Interviewer: What chemical problem does this site pose for a binder?

Designer: The target is a DUF6075 family protein from Bacillaceae, possibly a single domain of it, and the site is a patchwork of loops and helices. Acidic and basic side chains lie among nonpolar and aromatic ones, so a helical minibinder has to cover the greasy parts while leaving the charges either paired or in water. All the structures and binding changes here come from computation, and no measurement has confirmed them.

Interviewer: The target sequence is: MFMFPNHKDNYECLLGKDGTHPNDIERKSLFYIFAGNEEIMKQVNLFYDFQERMIKIDNDRASISSGARALVLLGYNLYNNYPSWTISELFRNLDRQNSRLAFQAIKIRFRITEQ

The starting binder is: MTYLERASETLAKKMARLIRRFGIKPEHVGEFLEIFEEISGERFAELAEELREAERAGSEKAYQDVLGMALYVLEIAFIRALYELREALRRRAQ

How do they meet?

Designer: From the binder's first helix, Lys14 and Arg17 form salt bridges with target Glu52, Leu18 rests on target Met54, and Arg21 pairs with target Asp49. From the third helix, Glu75 hydrogen-bonds to target Tyr79, Ile76 lies against target Asn80, and Ile79 covers target Met54, Ile55, Ile57 and Tyr82. Further along, binder Tyr83 meets target Tyr82 and Pro83, and binder Arg86 pairs with target Asp58.

Interviewer: Each mutant is compared with the parent sequence, meaning the best design so far, and mutations always refer to the binder. What does arginine 17 to glutamine do?

Designer: It is predicted to weaken binding greatly, and the mutant has no reliable docked position. Glutamine is polar but neutral and shorter, so it cannot reproduce the salt bridge to target Glu52, which probably helps anchor the first helix.

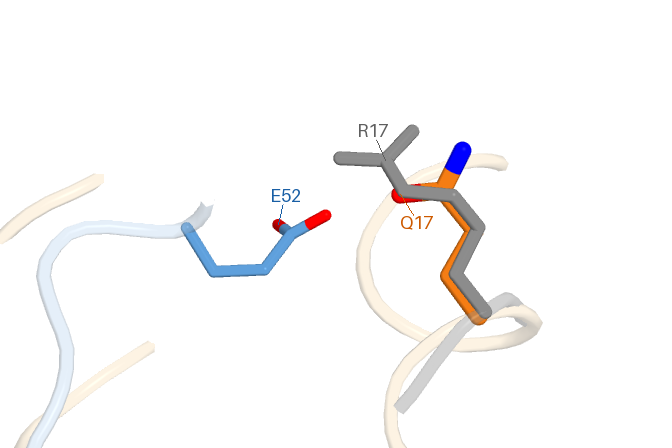
Arginine 17 to glutamine is shown near target Glu52, with the old side chain in gray, the new one in orange and the target in blue. Only one of the repeated predictions is pictured each time, with dashes for its possible hydrogen bonds; some don't hold up in repeat predictions, and the text doesn't count them.

Interviewer: And glutamate 75 to aspartate, in the third helix?

Designer: Expect a weaker binder, again without a dependable model of the complex. Glu75 lies against target Met54 and Tyr79 and hydrogen-bonds to the latter. Aspartate keeps the charge but is a methylene shorter, so the likely difficulty is reach.

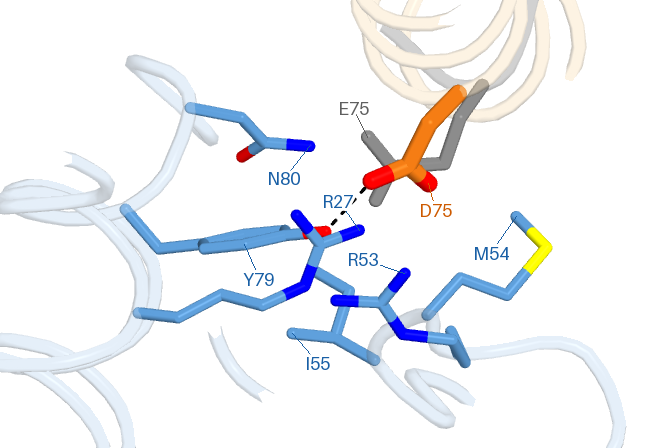
Glutamate 75 to aspartate is shown with nearby target residues, including Arg53, Met54 and Tyr79.

Interviewer: What about arginine 17 to glutamine together with glutamate 75 to aspartate?

Designer: The pair is predicted to weaken binding severely, and how it would dock is uncertain. The charge facing target Glu52 is gone and the side chain facing target Tyr79 is shortened. Each mutation is unfavorable alone, and nothing suggests that one compensates for the other.

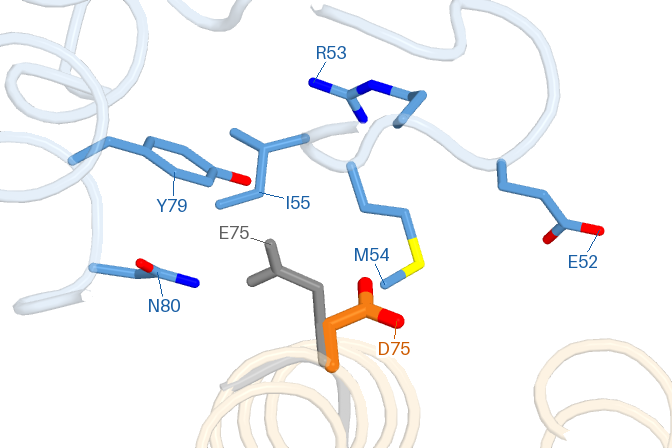
Glutamate 75 to aspartate in the double mutant is overlaid on the parent's pose, near target Glu52, Met54 and Tyr79.

Interviewer: Suppose we change phenylalanine 22 to leucine and tyrosine 83 to leucine.

Designer: That mutant is expected to be a far weaker binder, with no trustworthy placement on the target. Phe22, in the first helix, only grazes target Ile55, Ile57 and Asp58, while Tyr83 sits against target Tyr82 and Pro83. Flat rings fit well against proline and other aromatics, and leucine may be a poor substitute, but either mutation could be responsible.

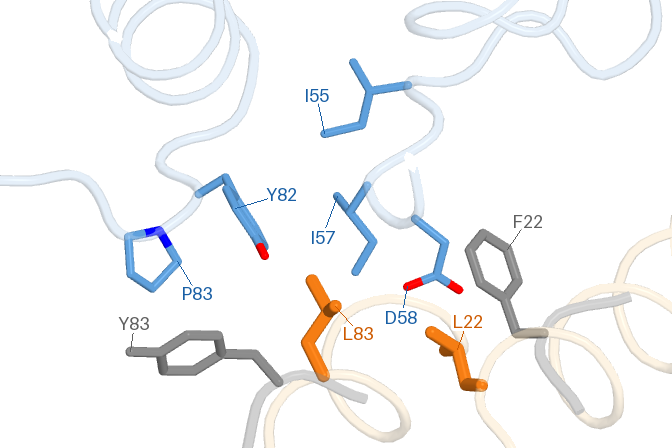
Tyrosine 83 to leucine and phenylalanine 22 to leucine are overlaid on the parent's pose, near target Ile55, Ile57, Asp58, Tyr82 and Pro83.

Interviewer: How does tyrosine 72 to serine fare, in the third helix?

Designer: It is predicted to strengthen binding greatly, and the mutant becomes the parent sequence. The tyrosine only brushes target Glu26 and Tyr79, whereas serine hydrogen-bonds to target Arg53 and makes a backbone hydrogen bond with target Arg27. Removing the ring plausibly lets the helix settle closer to these arginines.

The interface also rearranges. Binder Arg21 now pairs with target Glu52, and binder Arg43 with target Glu26. Binder Lys14 gives up its hydrogen bond to the backbone of target Glu52, binder Glu75 loses its bond to target Tyr79, and binder Ile79 leaves target Tyr82.

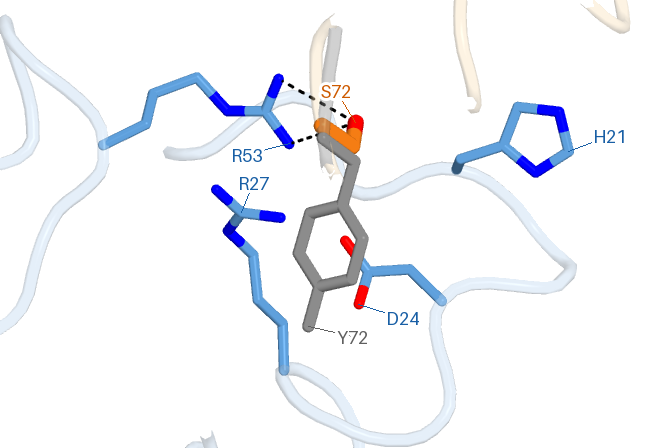
Tyrosine 72 to serine is shown with the old binder overlaid on the new pose, near target His21, Asp24, Arg27 and Arg53.

Interviewer: What happens with glycine 41 to serine, in the second helix?

Designer: Predicted binding is essentially unchanged, so the parent stays. Neither residue makes a lasting contact with the target, which leaves the added hydroxyl little to contribute.

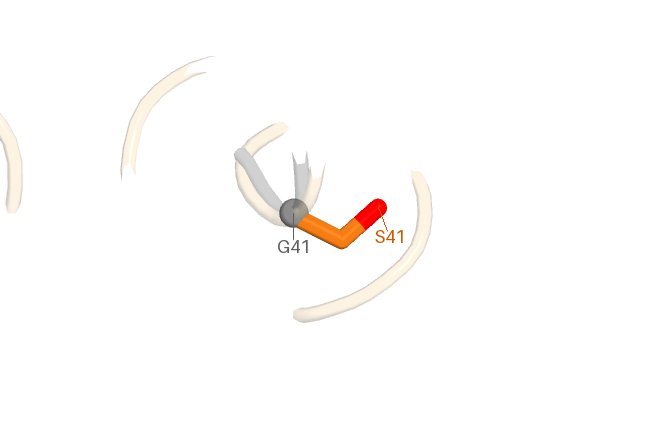
Glycine 41 to serine is shown, with no target residue near enough to draw.

Interviewer: And isoleucine 79 to glutamate?

Designer: A much weaker binder is expected. Isoleucine lies on target Met54, Ile55 and Ile57. Glutamate keeps touching Met54 and Ile55, and even hydrogen-bonds to target Tyr79 and the backbone of Ile55. However, stripping water from a carboxylate in such nonpolar surroundings probably costs more than those bonds repay. Elsewhere, binder Ser72 loses its bond to target Arg53, binder Glu75 leaves target Met54, and binder Arg86 loses its salt bridge to target Asp58.

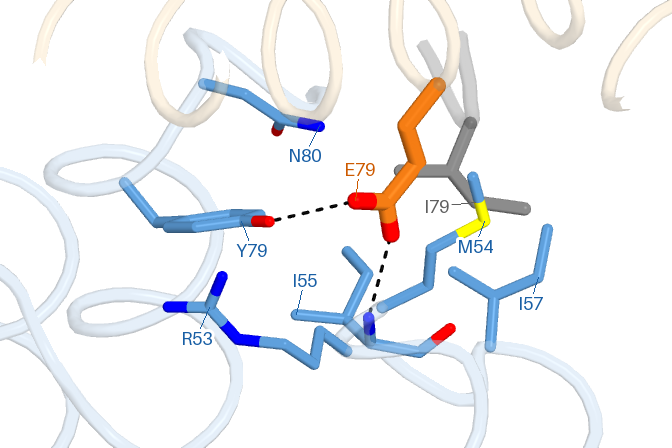
Isoleucine 79 to glutamate is shown among target residues including Met54, Ile55, Ile57 and Tyr79.

Interviewer: What of leucine 18 to asparagine, in the first helix?

Designer: This is predicted to weaken binding sharply and yields no convincing complex. Leucine gives target Met54 a nonpolar partner. Asparagine is similar in size, but its amide needs hydrogen bonds that a methionine side chain is poorly equipped to supply.

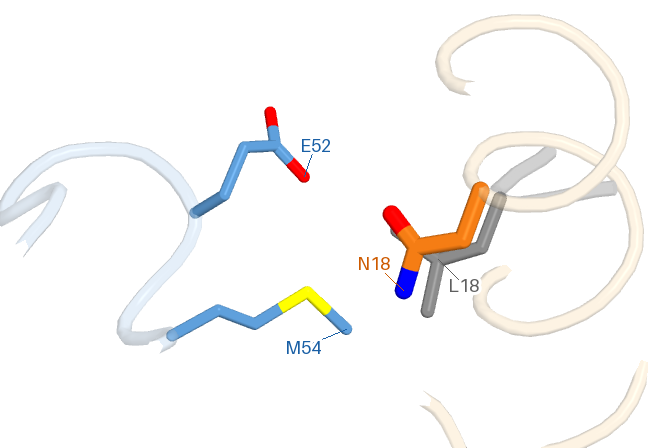
Leucine 18 to asparagine is shown beside target Glu52 and Met54.

Interviewer: What does serine 72 to valine do?

Designer: Valine is expected to make a far weaker binder, whose position on the target is unresolved. It has no hydroxyl to offer target Arg53, and its branched shape may obstruct the backbone's approach to target Arg27. Since tyrosine has a hydroxyl and also does poorly, the position seems to favor something both small and polar.

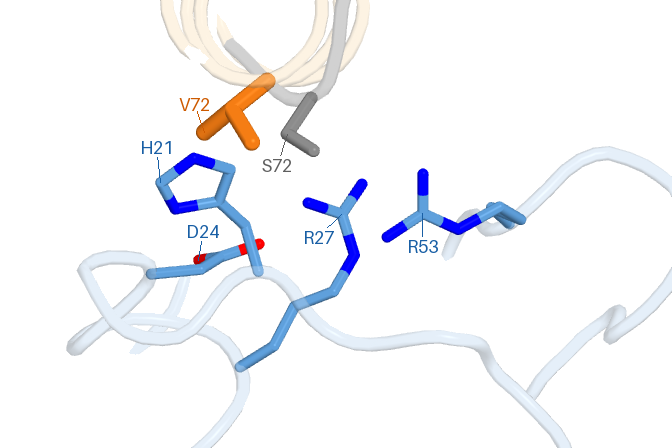
Serine 72 to valine is shown near target His21, Asp24, Arg27 and Arg53.

Interviewer: How about arginine 17 to lysine?

Designer: It is predicted to weaken binding. Lysine keeps the positive charge, yet the salt bridge to target Glu52 disappears and no steady contact replaces it. Taken with the glutamine mutant, this suggests that arginine's reach and broad guanidinium group matter, and that charge alone is insufficient.

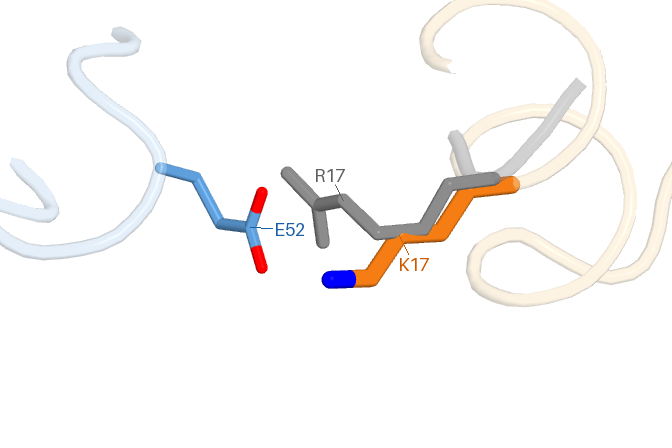
Arginine 17 to lysine is shown beside target Glu52.

Interviewer: Take methionine 69 to arginine with tyrosine 83 to phenylalanine, both in the third helix.

Designer: Together they are predicted to weaken binding greatly, leaving the docking in doubt. In the parent, Met69 lies across target His21, Asn23 and Asp24, and Tyr83 against target Ile57, Tyr82 and Pro83. One mutation adds a bulky charge to a packed spot and the other removes a hydroxyl, and their effects cannot be separated.

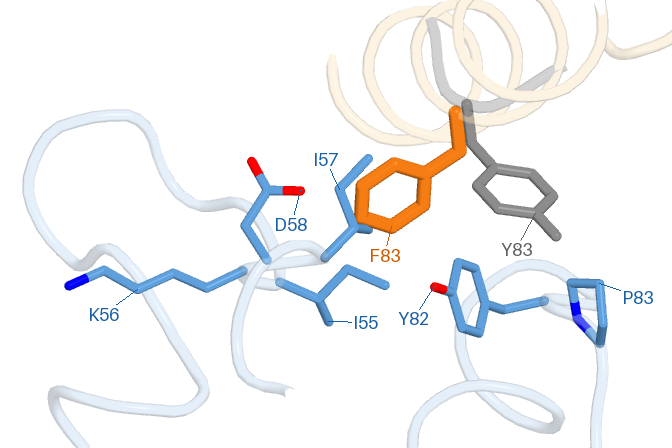
Tyrosine 83 to phenylalanine in the double mutant is overlaid on the parent's pose, near target Ile57, Asp58, Tyr82 and Pro83.

Interviewer: And arginine 43 to aspartate, in the second helix?

Designer: The expected result is a much weaker binder. The salt bridge to target Glu26 is lost, and aspartate, which finds no stable partner, may be repelled by that glutamate. Binder Asp65 also loses its hydrogen bonds to target His21, and binder Ser72 trades its backbone bond with target Arg27 for another hydrogen bond to the same residue.

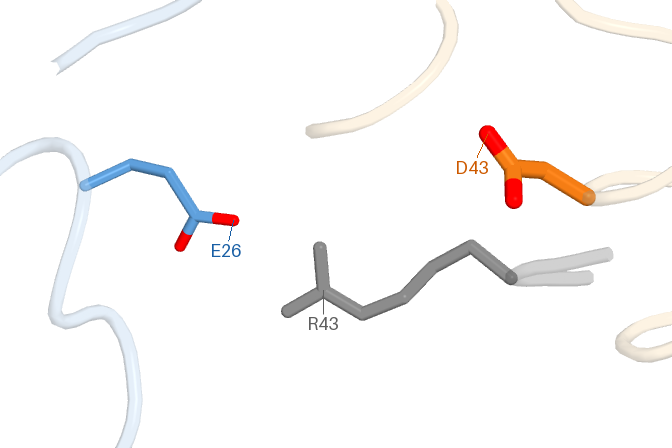
Arginine 43 to aspartate is shown near target Glu26.

Interviewer: What about arginine 21 to methionine with aspartate 65 to arginine?

Designer: That combination is predicted to weaken binding by a wide margin. Met21 rests on target Asp49 in place of the salt bridge to Glu52, and Arg65, in the third helix, loses the hydrogen bonds to target His21. Binder Lys14 and Leu18 gain contacts with target Glu52, and binder Ile79 with target Tyr82, but binder Met69 leaves target His21 and Asn23, and binder Arg43 leaves target Glu26. The binder seems to tilt away from the histidine's loop, though neither mutation can be singled out.

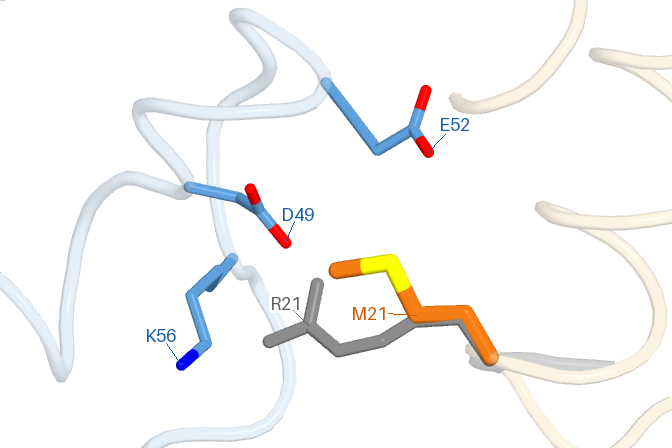
Arginine 21 to methionine is shown with the old binder overlaid on the new pose, near target Asp49, Glu52 and Lys56.

Interviewer: And aspartate 65 to leucine with methionine 69 to glutamine?

Designer: This mutant is expected to be a far weaker binder. Leucine cannot hydrogen-bond through its side chain and only skims target His21, while glutamine makes glancing contact with His21 and Asn23 where methionine lay snugly. Binder Arg43 loses target Glu26, and binder Ser72 loses target Arg53 and bonds differently to Arg27. The hold on this loop appears to matter, although the share of each mutation is unknown.

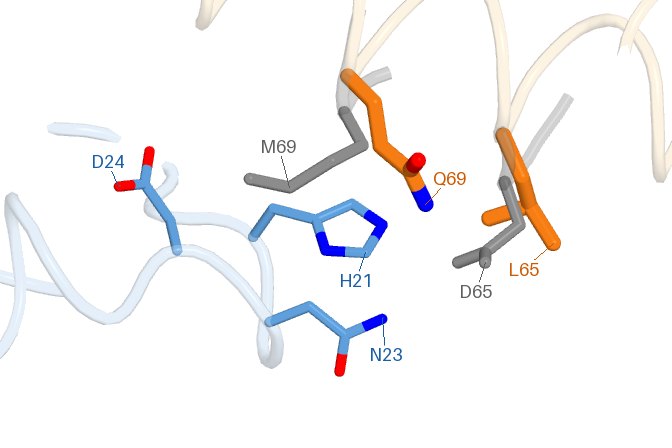
Methionine 69 to glutamine and aspartate 65 to leucine are shown beside target His21, Asn23 and Asp24.

Interviewer: What does arginine 21 to histidine do?

Designer: It is predicted to strengthen binding, so this mutant becomes the parent sequence. The binder's new histidine still lies against target Glu52, without the salt bridge, and binder Ile76 gains a backbone hydrogen bond with target Asn80. With binder Arg17 already serving Glu52, another positive charge may be dispensable, but the contacts do not fully explain the gain.

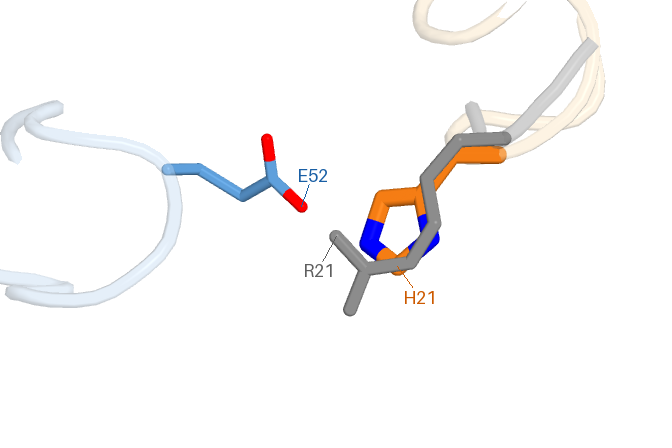
Arginine 21 to histidine is shown beside target Glu52.

Interviewer: How about glycine 68 to alanine with isoleucine 79 to serine, in the third helix?

Designer: A stronger binder is expected, and both mutations are kept. Ala68, like glycine, only grazes target His21, though alanine generally steadies a helix. Ser79 gives up target Ile55 and Ile57, stays on Met54 and hydrogen-bonds to Asn80. Unlike glutamate, it does so without bringing a charge.

Binder Asp65 and Ile76 lose their backbone hydrogen bonds, and binder Arg86 loses its salt bridge to target Asp58. The gain belongs to the pair, since no mutant isolates either mutation.

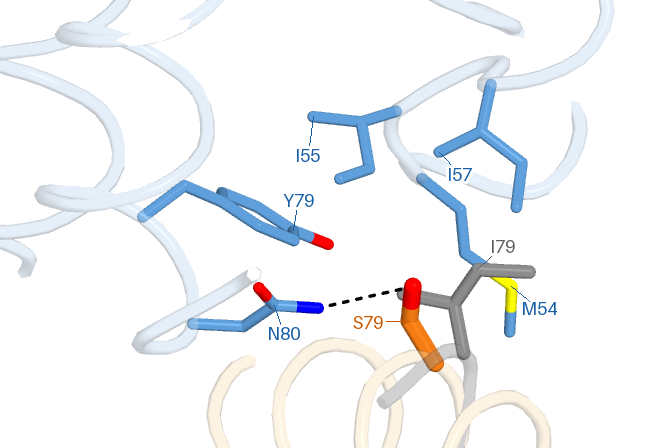
Isoleucine 79 to serine is shown among target Met54, Ile55, Ile57, Tyr79 and Asn80.

Interviewer: Which design comes out best overall?

Designer: The one carrying tyrosine 72 to serine, arginine 21 to histidine, glycine 68 to alanine and isoleucine 79 to serine. It is expected to be a far stronger binder than the start, and its interface is modelled with confidence.

Its sequence is: MTYLERASETLAKKMARLIRHFGIKPEHVGEFLEIFEEISGERFAELAEELREAERAGSEKAYQDVLAMALSVLEIAFSRALYELREALRRRAQ

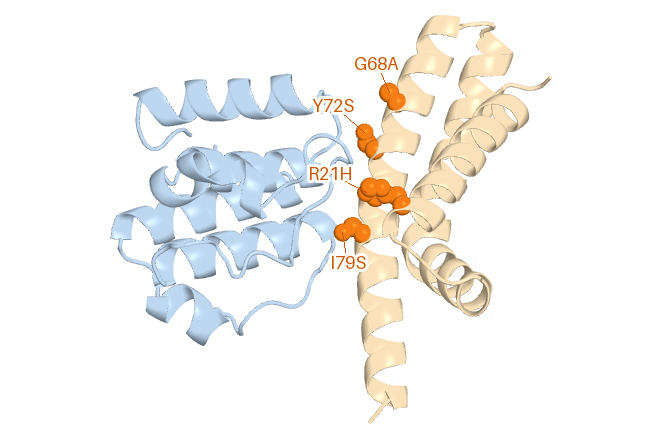
The whole final complex shows the target in pale blue and the binder in pale orange, with side chains that differ from the start as orange spheres.

Interviewer: So what does this target want from a binder?

Designer: On the binder's first helix, the predictions favor arginine at 17 for target Glu52, a nonpolar leucine at 18 for target Met54, and histidine over arginine at 21. On the third, they favor a small, polar serine at 72 for target Arg27 and Arg53, and the reach of glutamate at 75, which pairs with those arginines in the final model. With support only from double mutants, they also favor Asp65 and Met69 against the target's His21 loop, Tyr83 against target Tyr82 and Pro83, and Ala68 with Ser79. Binder Phe22 and Phe78 add cover for target Met54, while binder Ile76 and Arg80 engage target Asn80.

The predictions argue against bulk or branching at binder position 72, negative charge at 43 or 79, a polar amide at 18, and shorter stand-ins at 17 or 75, even when the charge is preserved.